# Mutating a minibinder against Dps

The target is the DNA starvation/stationary phase protection protein Dps from Rhodobacterales.

Target sequence: MTYASRLDLDTALRAAVLPILQSRLSDTLDLQAQVKQAHWNLRGPAFIALHDLFDRIAADIALAADDTAERIVALGGYADGRPFRTARDTSLPGWPERVQAQGAVLDALAASISAHGRGLRDAIDSTTQIGDAGTADLFTGQSRQTDKQLWLVEAHLSGMKAE

Starting binder sequence: SKEEEIYKKFKPIYEVLMRTAAKSETDETLEALQTVYAVVMESLKTLKDKKIKKAYREWAKAQKKAIKKQEAAARRRAAAQ

Structure prediction before any mutation:
């Protein structure tokens, strides 16, 4: 069900974009929770730098989640950000139980940020094909931010893979 | 023509929805398939060209099949969770 609006995007277009946005919302909320887990539990030689970095990344992800949820509502949808729904529907790797060692935390977080980045790339392609340039642009900005976050995390890994 | 423009508009939407359904079988995906199907059916009711009507019927069959698959997949996912 969608709400009536003076928005000039037609019903079929909006209907097709909403599940893409909802999937990106679930992954974004899960990523935020994983970064907070890393932020709270990290131990290692770069503790204070990574503690602060993860706090900033989590804040940026929170803003991205809000932007995604509000796009859903602006298109006449319902944004479902409940923790139960997020846990059920996330496509990210599960956060390892009790991980604390710096290298393991960085590896786990890089994996999830990378998976989120791939999801954003796919969503850009899909929304472009549908013809929703506004949503494609939203995801494009989030994609650049996610790529930057991956770089900042991976820069702390000794022997970053060169290819 | 108007008929070709309608077809050109809905084809990419349908293709994306089918890919989305293959990756993520959510209630939102099912609702999206049902909504697009309804919009296409209503739009195609006004068509007078027999060749376009035939294309419409084949496309509608494909959408009904996709909706049936999505409904079955959603039931399996709900039962597994």
């Amino acid at each position: 069900m969608t709400y009536a609006s003076r928005l000039d995007l037609d019903t079929a277009l909006r209907a097709a974009v909403l599940p893409i946005l909802q999937s990106r919302l679930s992954d974004t909320l899960d990523l935020q929770a994983q970064v907070k887990q890393a932020h709270w539990n990290l131990r290692g030689p770069a503790f204070i730098a990574l503690h602060d970095l993860f706090d900033r990344i989590a804040a940026d992800i929170a803003l991205a989640a809000d932007d995604t949820a509000e796009r859903i509502v602006a298109l006449g949808g319902y944004a479902d950000g409940r923790p139960f729904r997020t846990a059920r529907d996330t496509s990210l790797p599960g956060w390892p139980e009790r991980v604390q060692a710096q290298g393991a935390v960085l590896d786990a977080l890089a994996a999830s940020i990378s998976a989120h980045g791939r999801g954003l790339r796919d969503a850009i392609d899909s929304t472009t094909q549908i013809g929703d340039a506004g949503t494609a642009d939203l995801f494009t900005g989030q994609s650049r931010q996610t790529d930057k976050q991956l770089w900042l995390v991976e820069a702390h890994l000794s022997g970053m893979k060169a290819e | 023509s108007k008929e070709e423009e309608i077809y050109k508009k809905f084809k990419p939407i349908y293709e994306v929805l089918m890919r989305t359904a293959a990756k993520s079988e959510t209630d939102e995906t099912l609702e999206a398939l049902q909504t697009v199907y309804a919009v296409v059916m209503e739009s195609l009711k006004t068509l007078k060209d027999k060749k376009i009507k035939k294309a419409y019927r084949e496309w509608a069959k494909a959408q009904k099949k996709a909706i049936k698959k999505q409904e079955a997949a959603a039931r399996r996912r709900a039962a597994a969770q």

All structures and effects described here come from comparing computed models, and none has been measured.

## The helices facing target Ala12, Ala15 and Arg85

The first variant combines E28G and Q81L. In the binder's second helix, Glu28 rests against target Pro19 and forms a salt bridge with target Arg85, while the terminal Gln81 has no steady partner. The variant's predicted affinity for the target decreases, and its placement becomes uncertain. Glycine gives up the charge and tends to destabilize helices, a likely cause, although Q81L may contribute. The starting design remains the incumbent, the best so far.

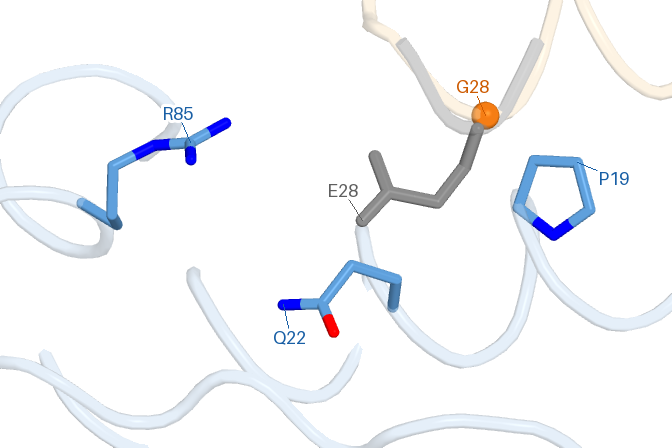
E28G near target Pro19, Gln22 and Arg85, with the old side chain gray, the new one orange and target residues blue. Each close-up shows one of several predicted models, with close polar atoms joined by dashes; the discussion ignores those that don't recur across predictions.

T35V changes a second-helix threonine that touches target Ala15. For this variant, we'd expect binding on par with the incumbent's, so Thr35 stays. Valine, similar in shape, keeps the Ala15 contact, which suggests that the hydroxyl matters little. Binder Glu31 also gains a hydrogen bond to the backbone of target Met1, without evident benefit.

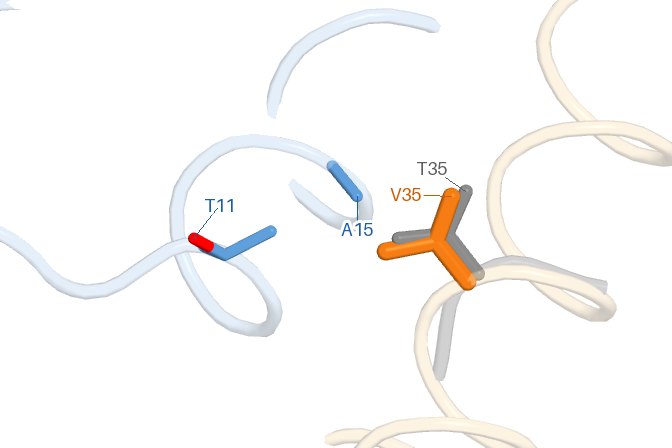
T35V beside target Thr11 and Ala15.

F10L replaces a first-helix phenylalanine that lies against target Ala12. Predicted binding improves greatly, and this variant becomes the incumbent. Leu10 only grazes Ala12. Binder Thr20 now meets target Pro19, and binder Arg77 approaches the like-charged target Arg88. Meanwhile, binder Lys9 loses its salt bridge to target Asp10, and binder Leu17 and Val39 draw back from target Ala16 and Ala12, respectively. These contacts do not readily explain the gain, though losing the bulky ring may let the helices settle differently.

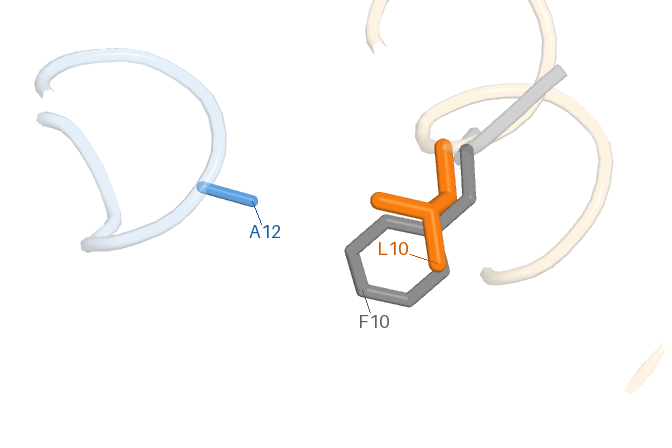
F10L next to target Ala12.

T35V returns on the Leu10 background, where Thr35 still touches target Ala15. The binder's modelled hold on the target is essentially unchanged, and the mutation is left behind. Valine again preserves the contact, so either small, branched side chain seems to serve.

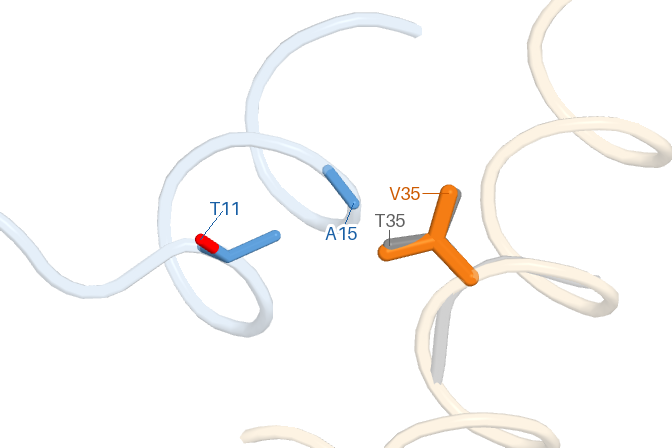
T35V on the Leu10 background, with target Thr11 and Ala15.

## The first helix, the C-terminal region and the salt bridge

The next variant pairs I13M with Q81N. Binder Ile13 nestles among target Ala12, Leu13 and Ile130, and in this incumbent Gln81 leans on target Phe84. Carrying both mutations, the binder is predicted to attach less firmly. Met13 reaches the same residues, the shorter Asn81 hardly meets Phe84, and binder Pro12 settles against target Gln129. Flexible methionine may fit the hydrophobic patch less snugly than isoleucine, but the reduced terminal contact could also be responsible.

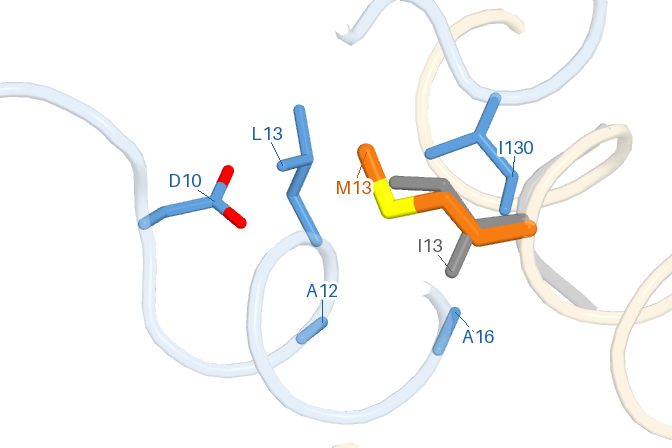
I13M among target Ala12, Leu13 and Ile130.

R19Q and E28L alter binder Arg19, which hydrogen-bonds to target Gln129 from the first helix, and Glu28, which now touches target Gln22 as well as Pro19 and Arg85. The variant's computed affinity decreases sharply, and no reliable bound arrangement emerges. Leucine cannot form a salt bridge, and glutamine has less reach than arginine, so either mutation could remove a polar anchor.

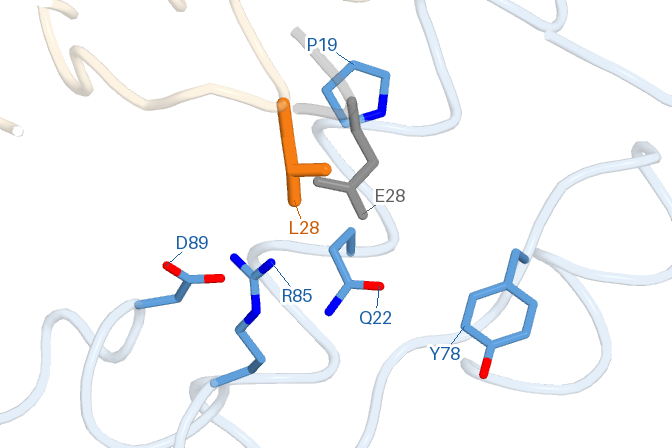
E28L near target Pro19, Gln22 and Arg85.

A72K puts a positive charge on the third helix, where Ala72 makes no lasting contact with the target. We'd expect binding to match the incumbent's, and Ala72 is retained. Lysine finds no partner either, probably because the site lies too far from the target.

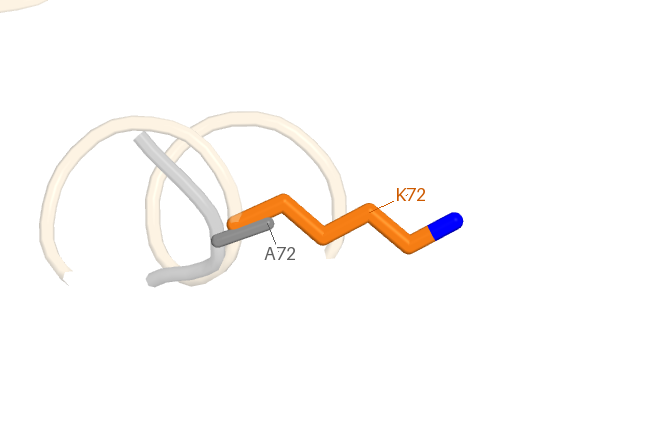
A72K, with no target residue close enough to be drawn.

## Around target Pro19, Ala15 and Gln129

E28D and T29V change neighbors in the second helix: Glu28, the partner of target Arg85, and Thr29, which just brushes target Pro19. Predicted binding worsens greatly. Asp28 keeps the salt bridge and the Pro19 contact but loses target Gln22, while Val29 still only skims Pro19.

Elsewhere, binder Thr20 leaves Pro19 and binder Arg77 moves away from target Arg88. Binder Lys9, Glu31 and Val39 pick up contacts with target Asp10, Met1 and Ala12, respectively. The shorter acid may pull the binder out of position to reach Arg85, although valine could share the blame. A surviving salt bridge does not guarantee an equally good interface.

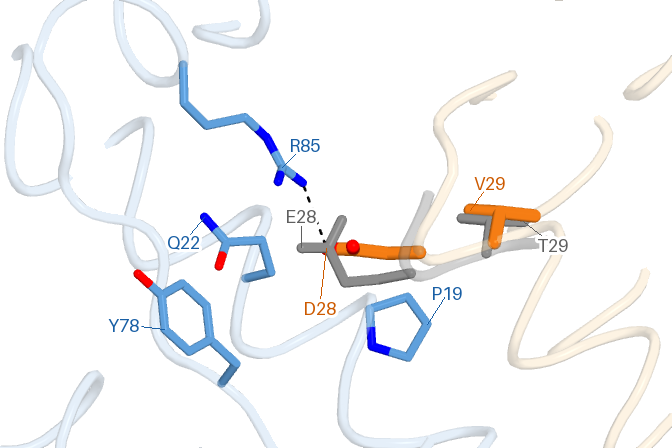
E28D and T29V with target Pro19, Gln22, Tyr78 and Arg85.

E31L and A32V sit one turn along the helix. Binder Glu31 hydrogen-bonds to the backbone of target Met1, and Ala32 lies against target Ala15 and Pro19. With these mutations, the predicted hold loosens severely, and the model cannot place the binder with confidence. Leucine's side chain cannot make that hydrogen bond, and valine may crowd a close approach between helices. This variant does not separate the two effects.

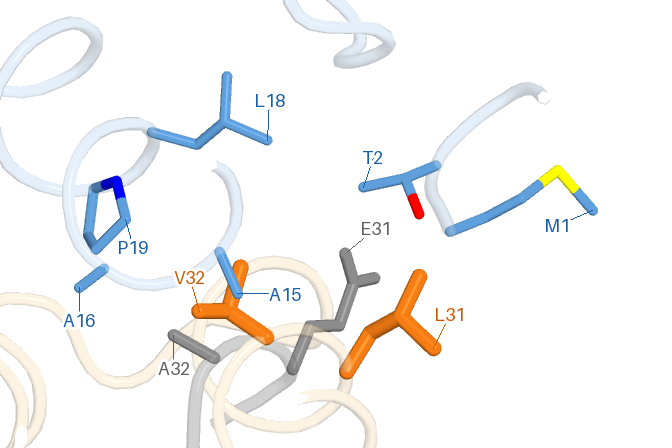
E31L and A32V laid onto the earlier design's pose, near target Met1, Ala15 and Pro19.

P12F exchanges a first-helix proline that lightly touches target Gln129. Carrying it, the binder is expected to attach far less firmly. Its position on the target is unresolved, so contacts offer no explanation. The large ring may be hard to accommodate, or proline may shape the helix in a useful way.

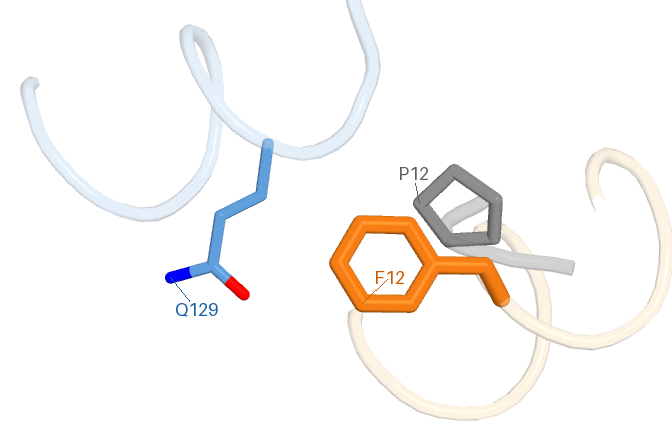
P12F beside target Gln129.

A32L changes only the binder alanine facing target Ala15 and Pro19. The variant's predicted affinity drops steeply, with no well-defined complex. Together with the earlier Val32 variant, this suggests that the site has room for little more than a methyl group.

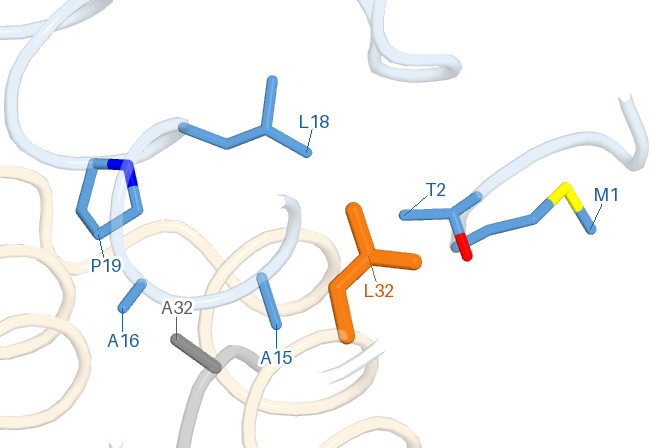
A32L laid onto the earlier design's pose, near target Ala15 and Pro19.

## The surface at target Ala12 and Ala16

L17F introduces a ring where binder Leu17, in the first helix, barely reaches target Ala16. For this variant, we'd expect binding to be much weaker than the incumbent's. Phe17 actually makes fuller contact with Ala16, so the contacts alone do not explain the result. Its bulk may disturb how the binder's helices sit together or against the target.

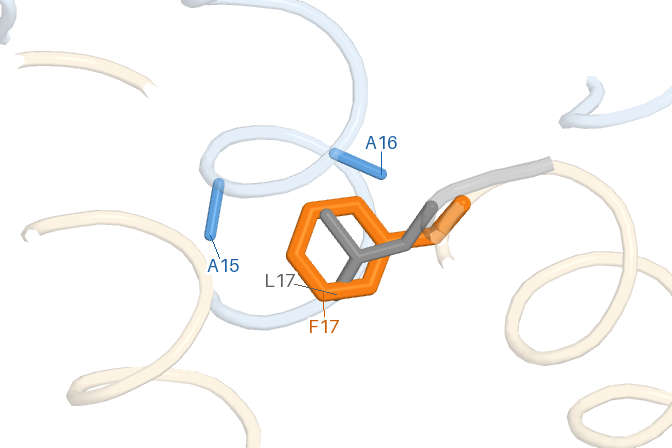
L17F with target Ala15 and Ala16.

L10I and V36A both concern target Ala12, which binder Leu10 grazes and Val36 presses against from the second helix. Modelled binding worsens markedly. Neither new residue keeps a steady target contact. Alanine is probably too short to replace valine, and isoleucine's branch near the backbone may fit differently from leucine's, but their separate costs are unknown.

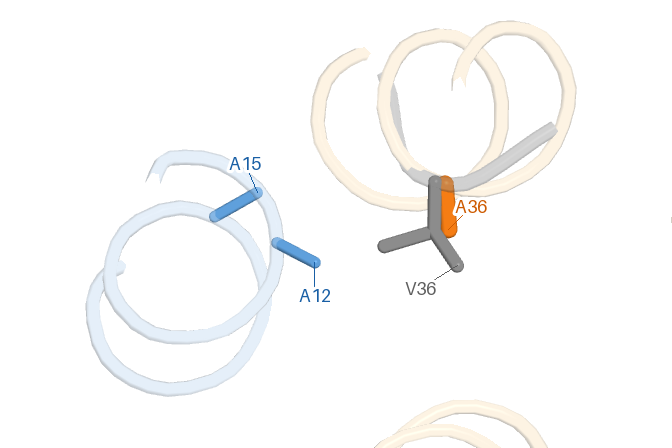
V36A near target Ala12 and Ala15.

## The second helix's start and the adjoining loop

E28T and T29L revisit binder Glu28, which contacts target Pro19, Gln22 and Arg85, and Thr29, at the edge of Pro19. With this pair, the computed hold loosens greatly, and no dependable binding geometry is found. Threonine lacks glutamate's charge and reach, a plausible cause, though leucine's extra bulk may matter too.

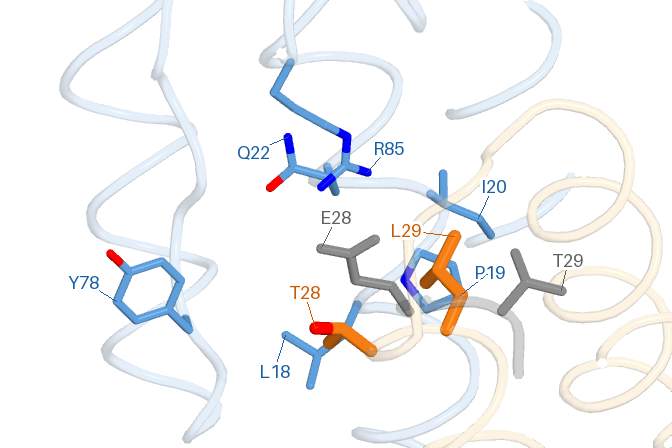
E28T and T29L laid onto the earlier design's pose, near target Pro19, Gln22 and Arg85.

T29I alters that lightly touching threonine while leaving binder Glu28 in place. Carrying it, the binder is predicted to attach much less firmly. Ile29 presses on target Pro19 and binder Pro12 on target Gln129, but binder Thr20 loses its own Pro19 contact. Every replacement tried for Thr29 removes its hydroxyl, which may help organize the start of the helix. A nonpolar residue here may also shift how the binder sits over Pro19.

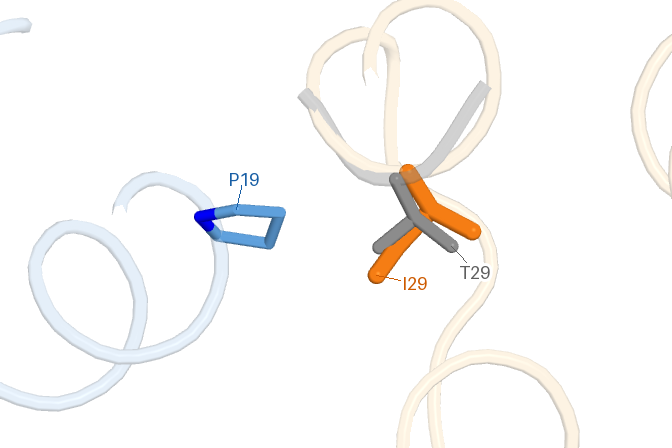
T29I next to target Pro19.

S24M and D49N change two binder loop residues, neither of which steadily contacts the target. The variant's predicted affinity increases, making it the incumbent. Met24 lies against target Pro19 and Ser23, while Asn49 remains without a partner. Methionine's long, flexible side chain probably extends the interface at its edge, although neither mutation is tested alone.

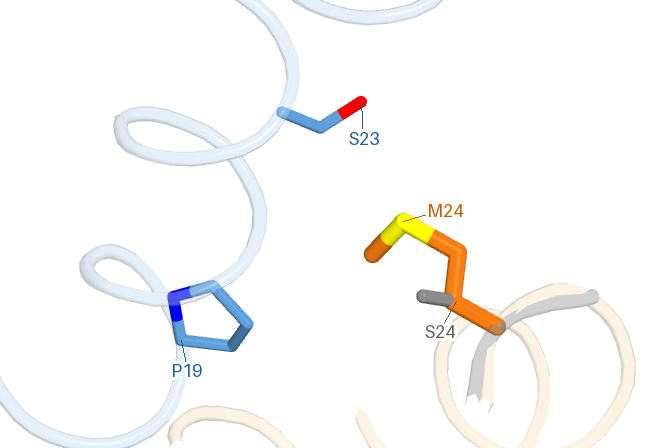
S24M with target Pro19 and Ser23.

## The whole interface

The best design carries F10L, S24M and D49N. Its interface is modelled with confidence, and its predicted binding is far stronger than the starting design's.

Final binder sequence: SKEEEIYKKLKPIYEVLMRTAAKMETDETLEALQTVYAVVMESLKTLKNKKIKKAYREWAKAQKKAIKKQEAAARRRAAAQ

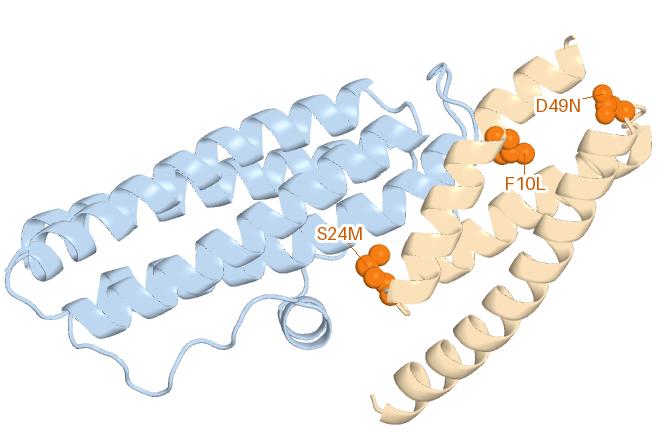
The final complex, with the target pale blue, the binder pale orange and the side chains changed by F10L, S24M and D49N as orange spheres.

The predictions favor a binder that lays compact side chains along the target's Ala12, Ala15 and Pro19. On the second helix, this means a tiny Ala32, threonine or valine at position 35, and probably valine's reach at 36. On the first, aliphatic Ile13 and Val16 cover the patch around target Ile130, Thr20 meets target Pro19, and leucine is preferred to phenylalanine at position 10. A longer nonpolar side chain appears welcome at loop position 24.

The favored polar contacts join binder Glu28 to target Arg85, binder Arg19 to target Gln129, and binder Glu31 to the backbone of target Met1, though these residues are only ever changed alongside others. The models argue against shortening or neutralizing Glu28, enlarging Ala32, making Thr29 nonpolar, or placing phenylalanine at binder positions 12 and 17.